The target is dihydrolipoamide dehydrogenase.

Target sequence: MKNILLFLALSSTILFTSCEGDPGPPGEPGGLVYANVFEVSPTFSYSDYPDNQYFTSVYNYPFEVYESDVVLVYRLSGLDDTTSPPADIWTQLPQNKFYQDGTGDFIQYNYNSTFISVQFTIEGNFDLTNIDPFDLNGQTFRIAVVPAEFAKTNPSMGDILEVMQTDGSQIEKIEL

Starting minibinder sequence: QDFFARLSEEQQEQLLQFMRQMRNNMDDPEEQLEMAQLRQQITEGFSPEVREEFYDFVRELRARRGQQ

Structure prediction before any mutation:
């Protein structure tokens, strides 16, 4: 009986020492997990053969970004109306979309970034002058700049908004 | 356009049905199977060259979505 109680006390001590939560890696300044997000609905321009792709203007970050930060991009891909209120569906780039018309055609939404700016692209396996206009026009992206250790967790837009302590209403929208 | 006019009346009706179903965002496996069967019926007997023309026409219709 006493020996069993001693084992339980030891196990409890081990559990307490192993439960240290890591609030996330410190960024190059700061010791806390952070996220900075902006939203853009860009206009895509076509770059003809041989490139055969769409691209946007370059967007400078409206906040300070460190070289050690990671840039994550999410595309507004739909609406989940099974929730109350309905929730936007944000899909992390790169994202492939395969047409279901038997052609075998697909497009890929992607981005290029530095610690200064980001640019969006659409590439594919067919002549992109034949892109579906609904896949080209009216596209909205959210750009999240986060510490590298937070990025490794593969965060959702919801996870990012929780870190920002917002419901998304305060996200800066950039118009060009 | 020129390709569409060269189809039989039956093939024209099948193609219009195929395009209508394609607009419905076919994530349902049963509907995907129906679409594949319809596509196979339309393209039955096509040479490789005519099948490429068919898919080029499908691309043109896709590119005109939302334009009536």
């Amino acid at each position: 009986m006493k020996n069993i109680l001693l084992f339980l006390a030891l196990s409890s001590t081990i559990l307490f020492t192993s439960c240290e939560g890591d609030p996330g890696p410190p960024g190059e300044p700061g010791g806390l997990v952070y996220a900075n997000v902006f939203e853009v609905s860009p206009t895509f321009s076509y770059s003809d053969y041989p490139d055969n792709q769409y691209f946007t203007s370059v967007y400078n970050y409206p906040f300070e970004v460190y070289e050690s930060d990671v840039v994550l991009v999410y595309r507004l891909s739909g609406l989940d109306d099974t929730t109350s209120p309905p929730a936007d569906i944000w899909t992390q780039l790169p994202q492939n979309k395969f047409y279901q018309d038997g052609t075998g055609d697909f497009i890929q939404y992607n981005y290029n970034s530095t610690f200064i700016s980001v640019q969006f692209t659409i590439e594919g396996n067919f002549d992109l002058t034949n892109i579906d206009p609904f896949d080209l026009n009216g596209q909205t992206f959210r750009i999240a700049v986060v510490p590298a250790e937070f990025a490794k967790t593969n965060p959702s837009m919801g996870d990012i908004l929780e870190v920002m302590q917002t419901d998304g209403s305060q996200i800066e929208k950039i118009e060009l | 356009q020129d390709f569409f006019a060269r189809l039989s009346e039956e093939q024209q009706e099948q193609l219009l049905q195929f395009m209508r179903q394609m607009r419905n965002n076919m994530d349902d496996p049963e509907e995907q199977l129906e679409m594949a069967q319809l596509r196979q019926q339309i393209t039955e007997g096509f040479s490789p060259e005519v099948r490429e023309e068919f898919y080029d026409f499908v691309r043109e219709l896709r590119a005109r979505r939302g334009q009536q």

All structures and outcomes here come from computed predictions of the interface, not from measurements.

The first candidate is R62Y. Arg62, in the binder's third helix, forms salt bridges with target Asp101 and Asp105, hydrogen-bonds to the Asn130 backbone, and lies against Tyr99, Phe126 and Asp132. The result is a far poorer predicted binder, with no reliable placement on the target. Tyrosine is neutral, so it probably leaves the aspartates without the positive partner they need.

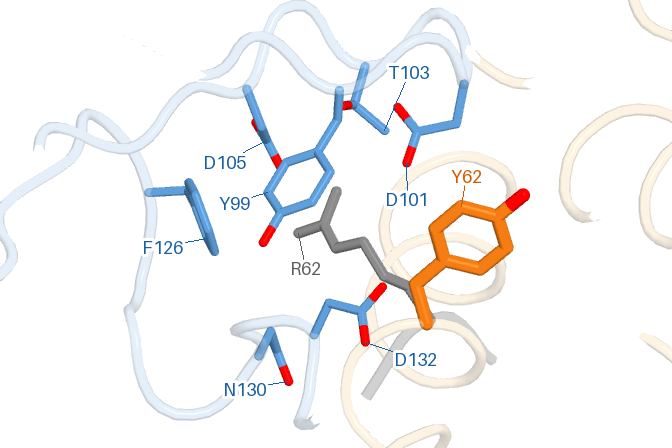
R62Y overlaid on the earlier pose near target Asp101, Asp105 and Asn130, with the old side chain gray, the new one orange and target residues blue. Each close-up shows one of several predicted models, with close polar atoms joined by dashes; only those that persist from model to model count as bonds in the text.

R62K puts lysine in place of the same arginine bridging the target's aspartates. This is a much poorer predicted binder, and its docking is uncertain. Charge alone seems insufficient: lysine's single amino group cannot spread hydrogen bonds as arginine's broad, flat guanidinium group does.

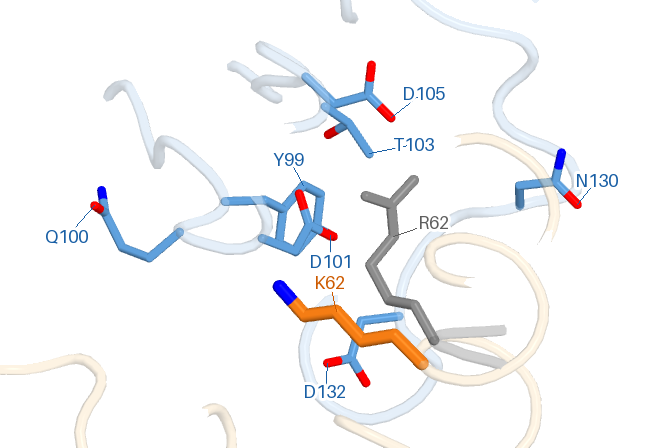
R62K laid onto the earlier pose, with target Tyr99, Asp101 and Asp105.

Y55K changes a third-helix tyrosine that rests on target Gly102 and Thr103. The candidate is a better predicted binder and becomes the best design so far. Lys55 keeps only the Thr103 contact, while binder Arg62 gains a hydrogen bond to that threonine. A long, flexible, positive side chain may suit this acidic loop better than a bulky ring.

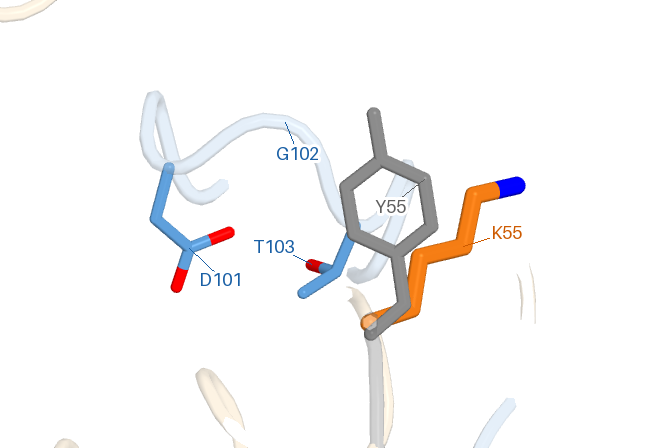
Y55K beside target Asp101, Gly102 and Thr103.

K55R + R62K exchanges the binder's lysine on target Thr103 and its arginine between the aspartates. Together they give a far poorer predicted binder with no dependable pose. R62K was already damaging alone, so little can be concluded about Arg55.

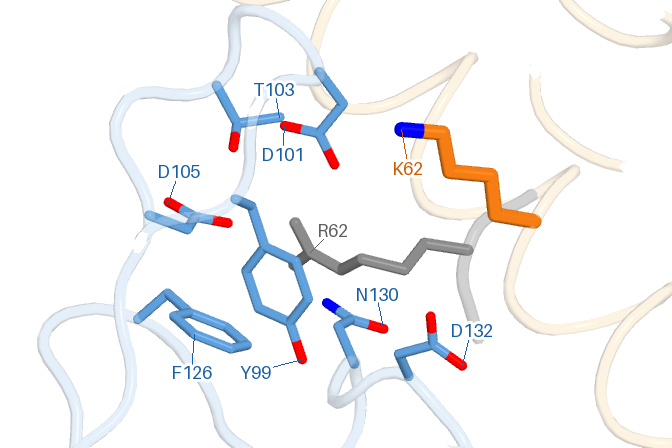
The R62K swap overlaid on the earlier pose among target Asp101, Thr103 and Asp105.

V58F + R62D alters Arg62 along with the valine one helical turn away, which touches target Asp101 and Thr103. This candidate is a much poorer predicted binder and cannot be placed with confidence. Asp62 would likely repel the target's aspartates, and any effect of the larger Phe58 cannot be separated from that.

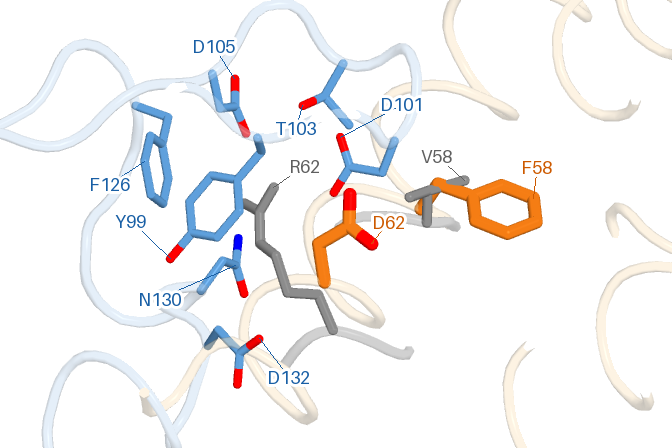
V58F + R62D on the earlier pose, near target Asp101, Thr103 and Asp105.

R39A + Q40A shortens two side chains in the binder's second helix. In the best design so far, Arg39 hydrogen-bonds to the backbone of target Gln100 and contacts Asp101 and Gly102, while Gln40 has no lasting contact. A better predicted binder results, and both swaps are carried forward. Ala39 only grazes the loop, but binder Gln32 now meets Gln100 and Phe54 meets Gly102, while Arg59 leaves Thr103. Less bulk may let the loop settle differently, though neither swap can be credited alone.

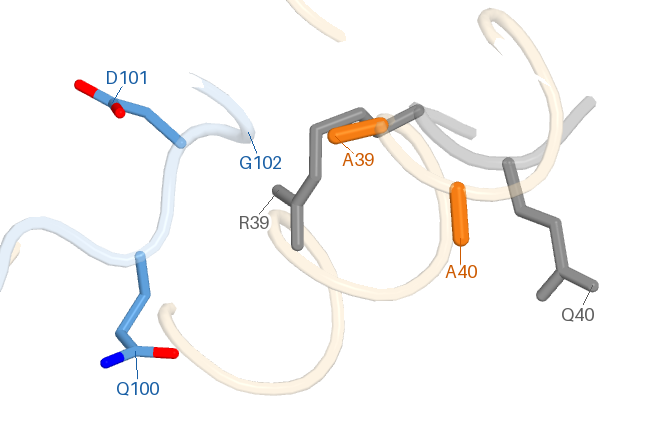
R39A + Q40A with target Gln100, Asp101 and Gly102.

R62I replaces the binder arginine that pairs with Asp101 and Asp105 with a branched hydrocarbon. It makes a far poorer predicted binder, lacking a trustworthy pose. Isoleucine offers neither the reach nor the hydrogen bonds that this polar site appears to require.

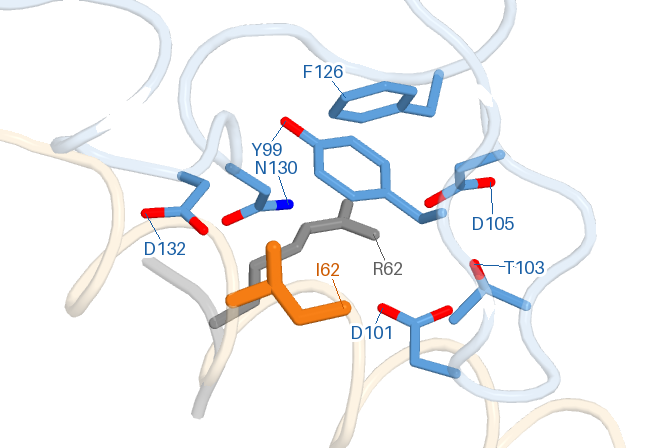
R62I superimposed on the earlier pose, with target Asp101, Asp105 and Phe126.

F18L swaps a first-helix phenylalanine that leans on target Asp101. The candidate is a comparable predicted binder, and Phe18 stays. Leucine makes the same contact, suggesting that hydrophobic bulk serves here with or without a ring.

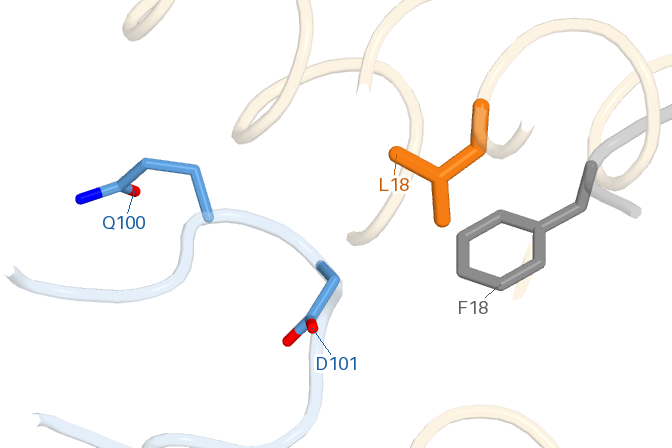
F18L next to target Gln100 and Asp101.

F54N + K55R changes third-helix neighbours that touch target Gly102 and Thr103, respectively. The pair yields a much poorer predicted binder whose position on the target is unresolved. Losing the ring against the glycine is a plausible cause, but Arg55 may contribute.

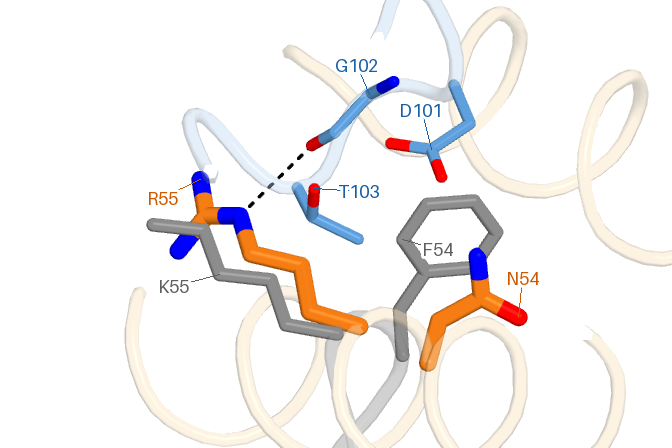
F54N + K55R near target Asp101, Gly102 and Thr103.

A36Q lengthens a second-helix alanine that just brushes target Gln100. It is neither a better nor a poorer predicted binder to any clear degree, and the swap is not kept. Gln36 does lie against Gln100 and hydrogen-bond to it, but such a bond may only replace those both glutamines could make with water.

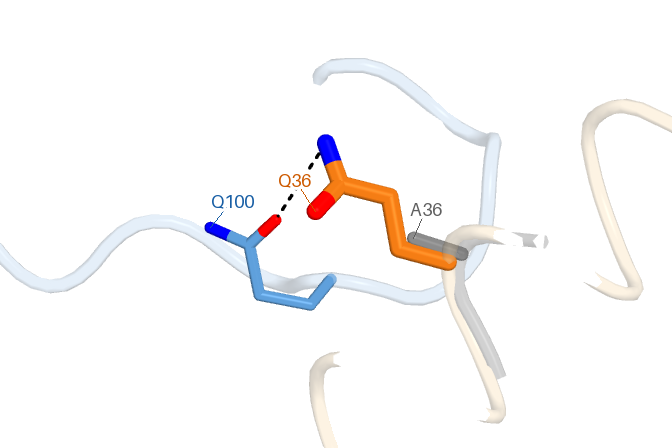
A36Q beside target Gln100.

K55N puts a short amide where the binder's lysine meets target Thr103. The outcome is a far poorer predicted binder, with no convincing pose. Asparagine lacks the reach of both lysine and the original tyrosine, and is less favourable in a helix. Either could matter, though one modest contact hardly explains so large a drop.

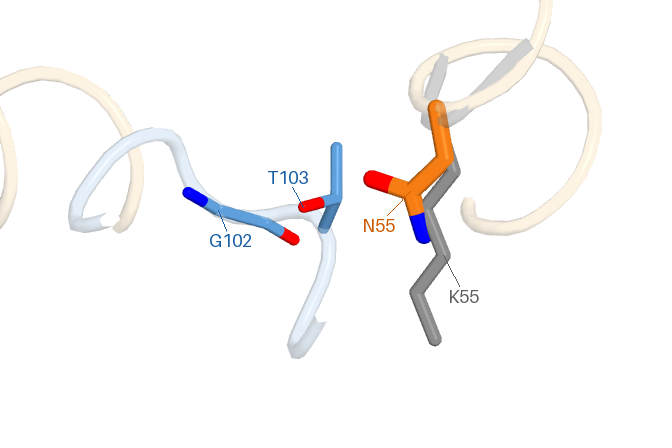
K55N laid onto the earlier pose by target Gly102 and Thr103.

A36V + R62H combines a swap at the alanine skimming target Gln100 with another at the aspartate-bridging arginine. This too is a much poorer predicted binder, and its docking is unreliable. Histidine is shorter and mostly uncharged at neutral pH, which probably accounts for the loss. Val36 is not tested alone.

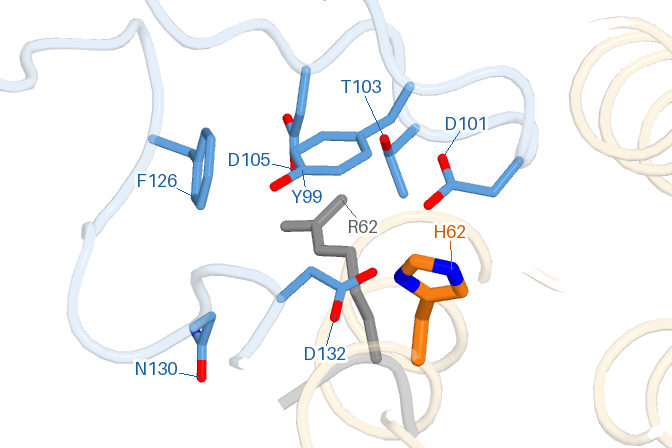
The R62H swap on the earlier pose, with target Asp101, Asp105 and Asn130.

M22Y + R62Y introduces tyrosines at a first-helix methionine that only just reaches target Asp101 and at the arginine salt-bridged to it. The candidate comes out a far poorer predicted binder, without a settled pose. This echoes R62Y alone, and Tyr22 evidently does not make up for the missing arginine.

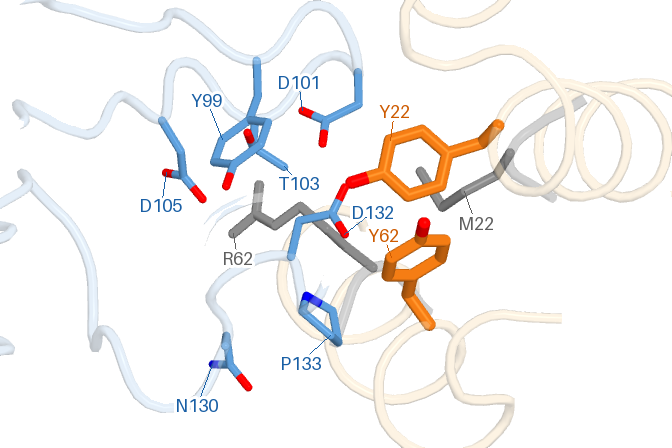
M22Y + R62Y overlaid on the earlier pose near target Asp101, Asp132 and Pro133.

A39K + R59Q moves a positive charge from the binder's third helix to its second. Ala39 lightly touches target Asp101 and Gly102, while Arg59 forms a salt bridge with Asp105 and rests on Asn130. The combination is a much poorer predicted binder and has no well-defined placement. Glutamine cannot keep the salt bridge, and lysine restores bulk at position 39, so either swap could be responsible.

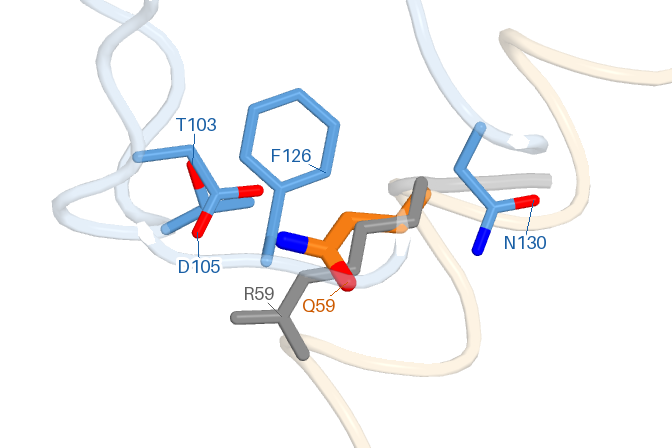
The R59Q swap on the earlier pose beside target Asp105, Phe126 and Asn130.

F54Y adds a hydroxyl to the binder ring that sits on target Gly102. This gives a better predicted binder, which takes over as the best design so far. Tyr54 retains the glycine contact and hydrogen-bonds to the Asp101 backbone, and binder Ala39 now sits more firmly against Asp101. The hydroxyl probably anchors the loop while preserving the flat surface against it.

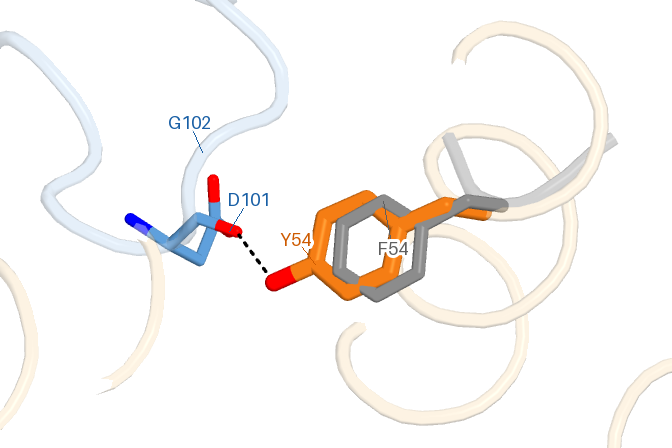
F54Y with target Asp101 and Gly102.

Q14K changes a first-helix glutamine that has no persistent contact with the target. It is about as good a predicted binder as before, so Gln14 remains. Lys14 also makes no steady contact, and its charge is presumably too distant to help.

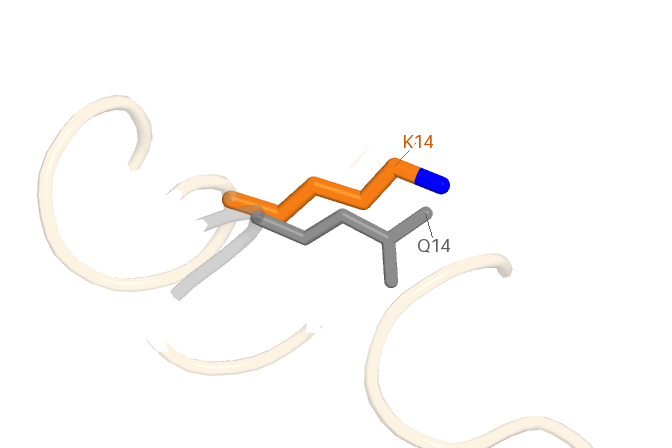
Q14K, with no target residue close enough to be drawn.

Y54L replaces the binder tyrosine that covers Gly102 and bonds to the Asp101 backbone. What emerges is a far poorer predicted binder that cannot be docked reliably. Since phenylalanine was tolerated without a hydroxyl, the aromatic ring itself seems important, perhaps because glycine leaves its backbone open to a flat partner.

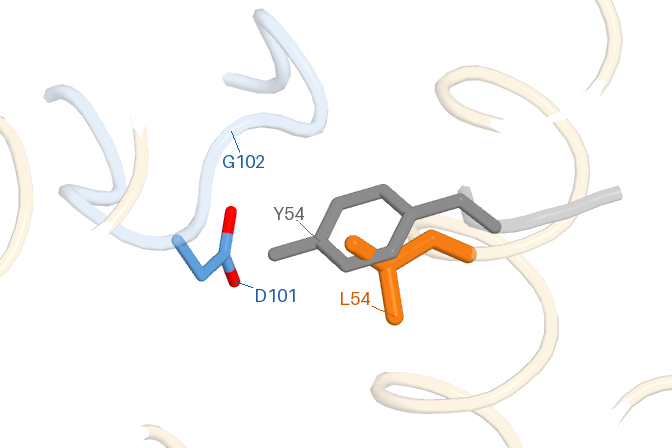
Y54L superimposed on the earlier pose at target Asp101 and Gly102.

The best design overall carries R39A + Q40A + F54Y + Y55K. It is a far better predicted binder than the start, with a confidently modelled interface.

Final sequence: QDFFARLSEEQQEQLLQFMRQMRNNMDDPEEQLEMAQLAAQITEGFSPEVREEYKDFVRELRARRGQQ

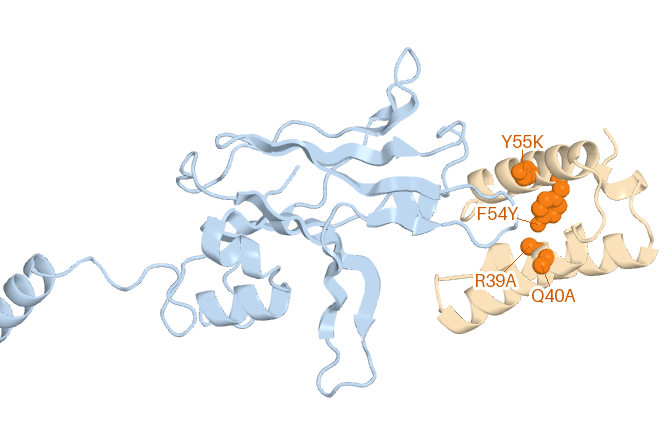
The whole final complex, with the target pale blue, the binder pale orange and side chains that differ from the start as orange spheres.

The predictions favor a binder whose third helix presents arginines to the target's acidic loops. Arg62 is central, pairing with Asp101 and Asp105 and bonding to the Asn130 backbone. Arg59 also pairs with Asp105, though it was changed only alongside another swap. In the loop after that helix, the untested Arg65 pairs with Asp132 and contacts Phe134. Binder Met26 also meets Phe134, and Asp27 pairs with target Lys97 while lying near the like-charged Asp135, but neither binder residue was varied.

Against the target's Asp101 to Thr103 stretch, the predictions favor an aromatic ring at binder position 54, preferably tyrosine, and lysine at 55, with Val58 alongside. Alanines at 39 and 40 help as a pair, and either phenylalanine or leucine serves at 18. An added hydrogen bond at 36 or a distant charge at 14 brings no clear predicted gain. The swaps to avoid are leucine at 54, asparagine at 55 and, above all, replacing Arg62, where even lysine gives a far poorer predicted binder.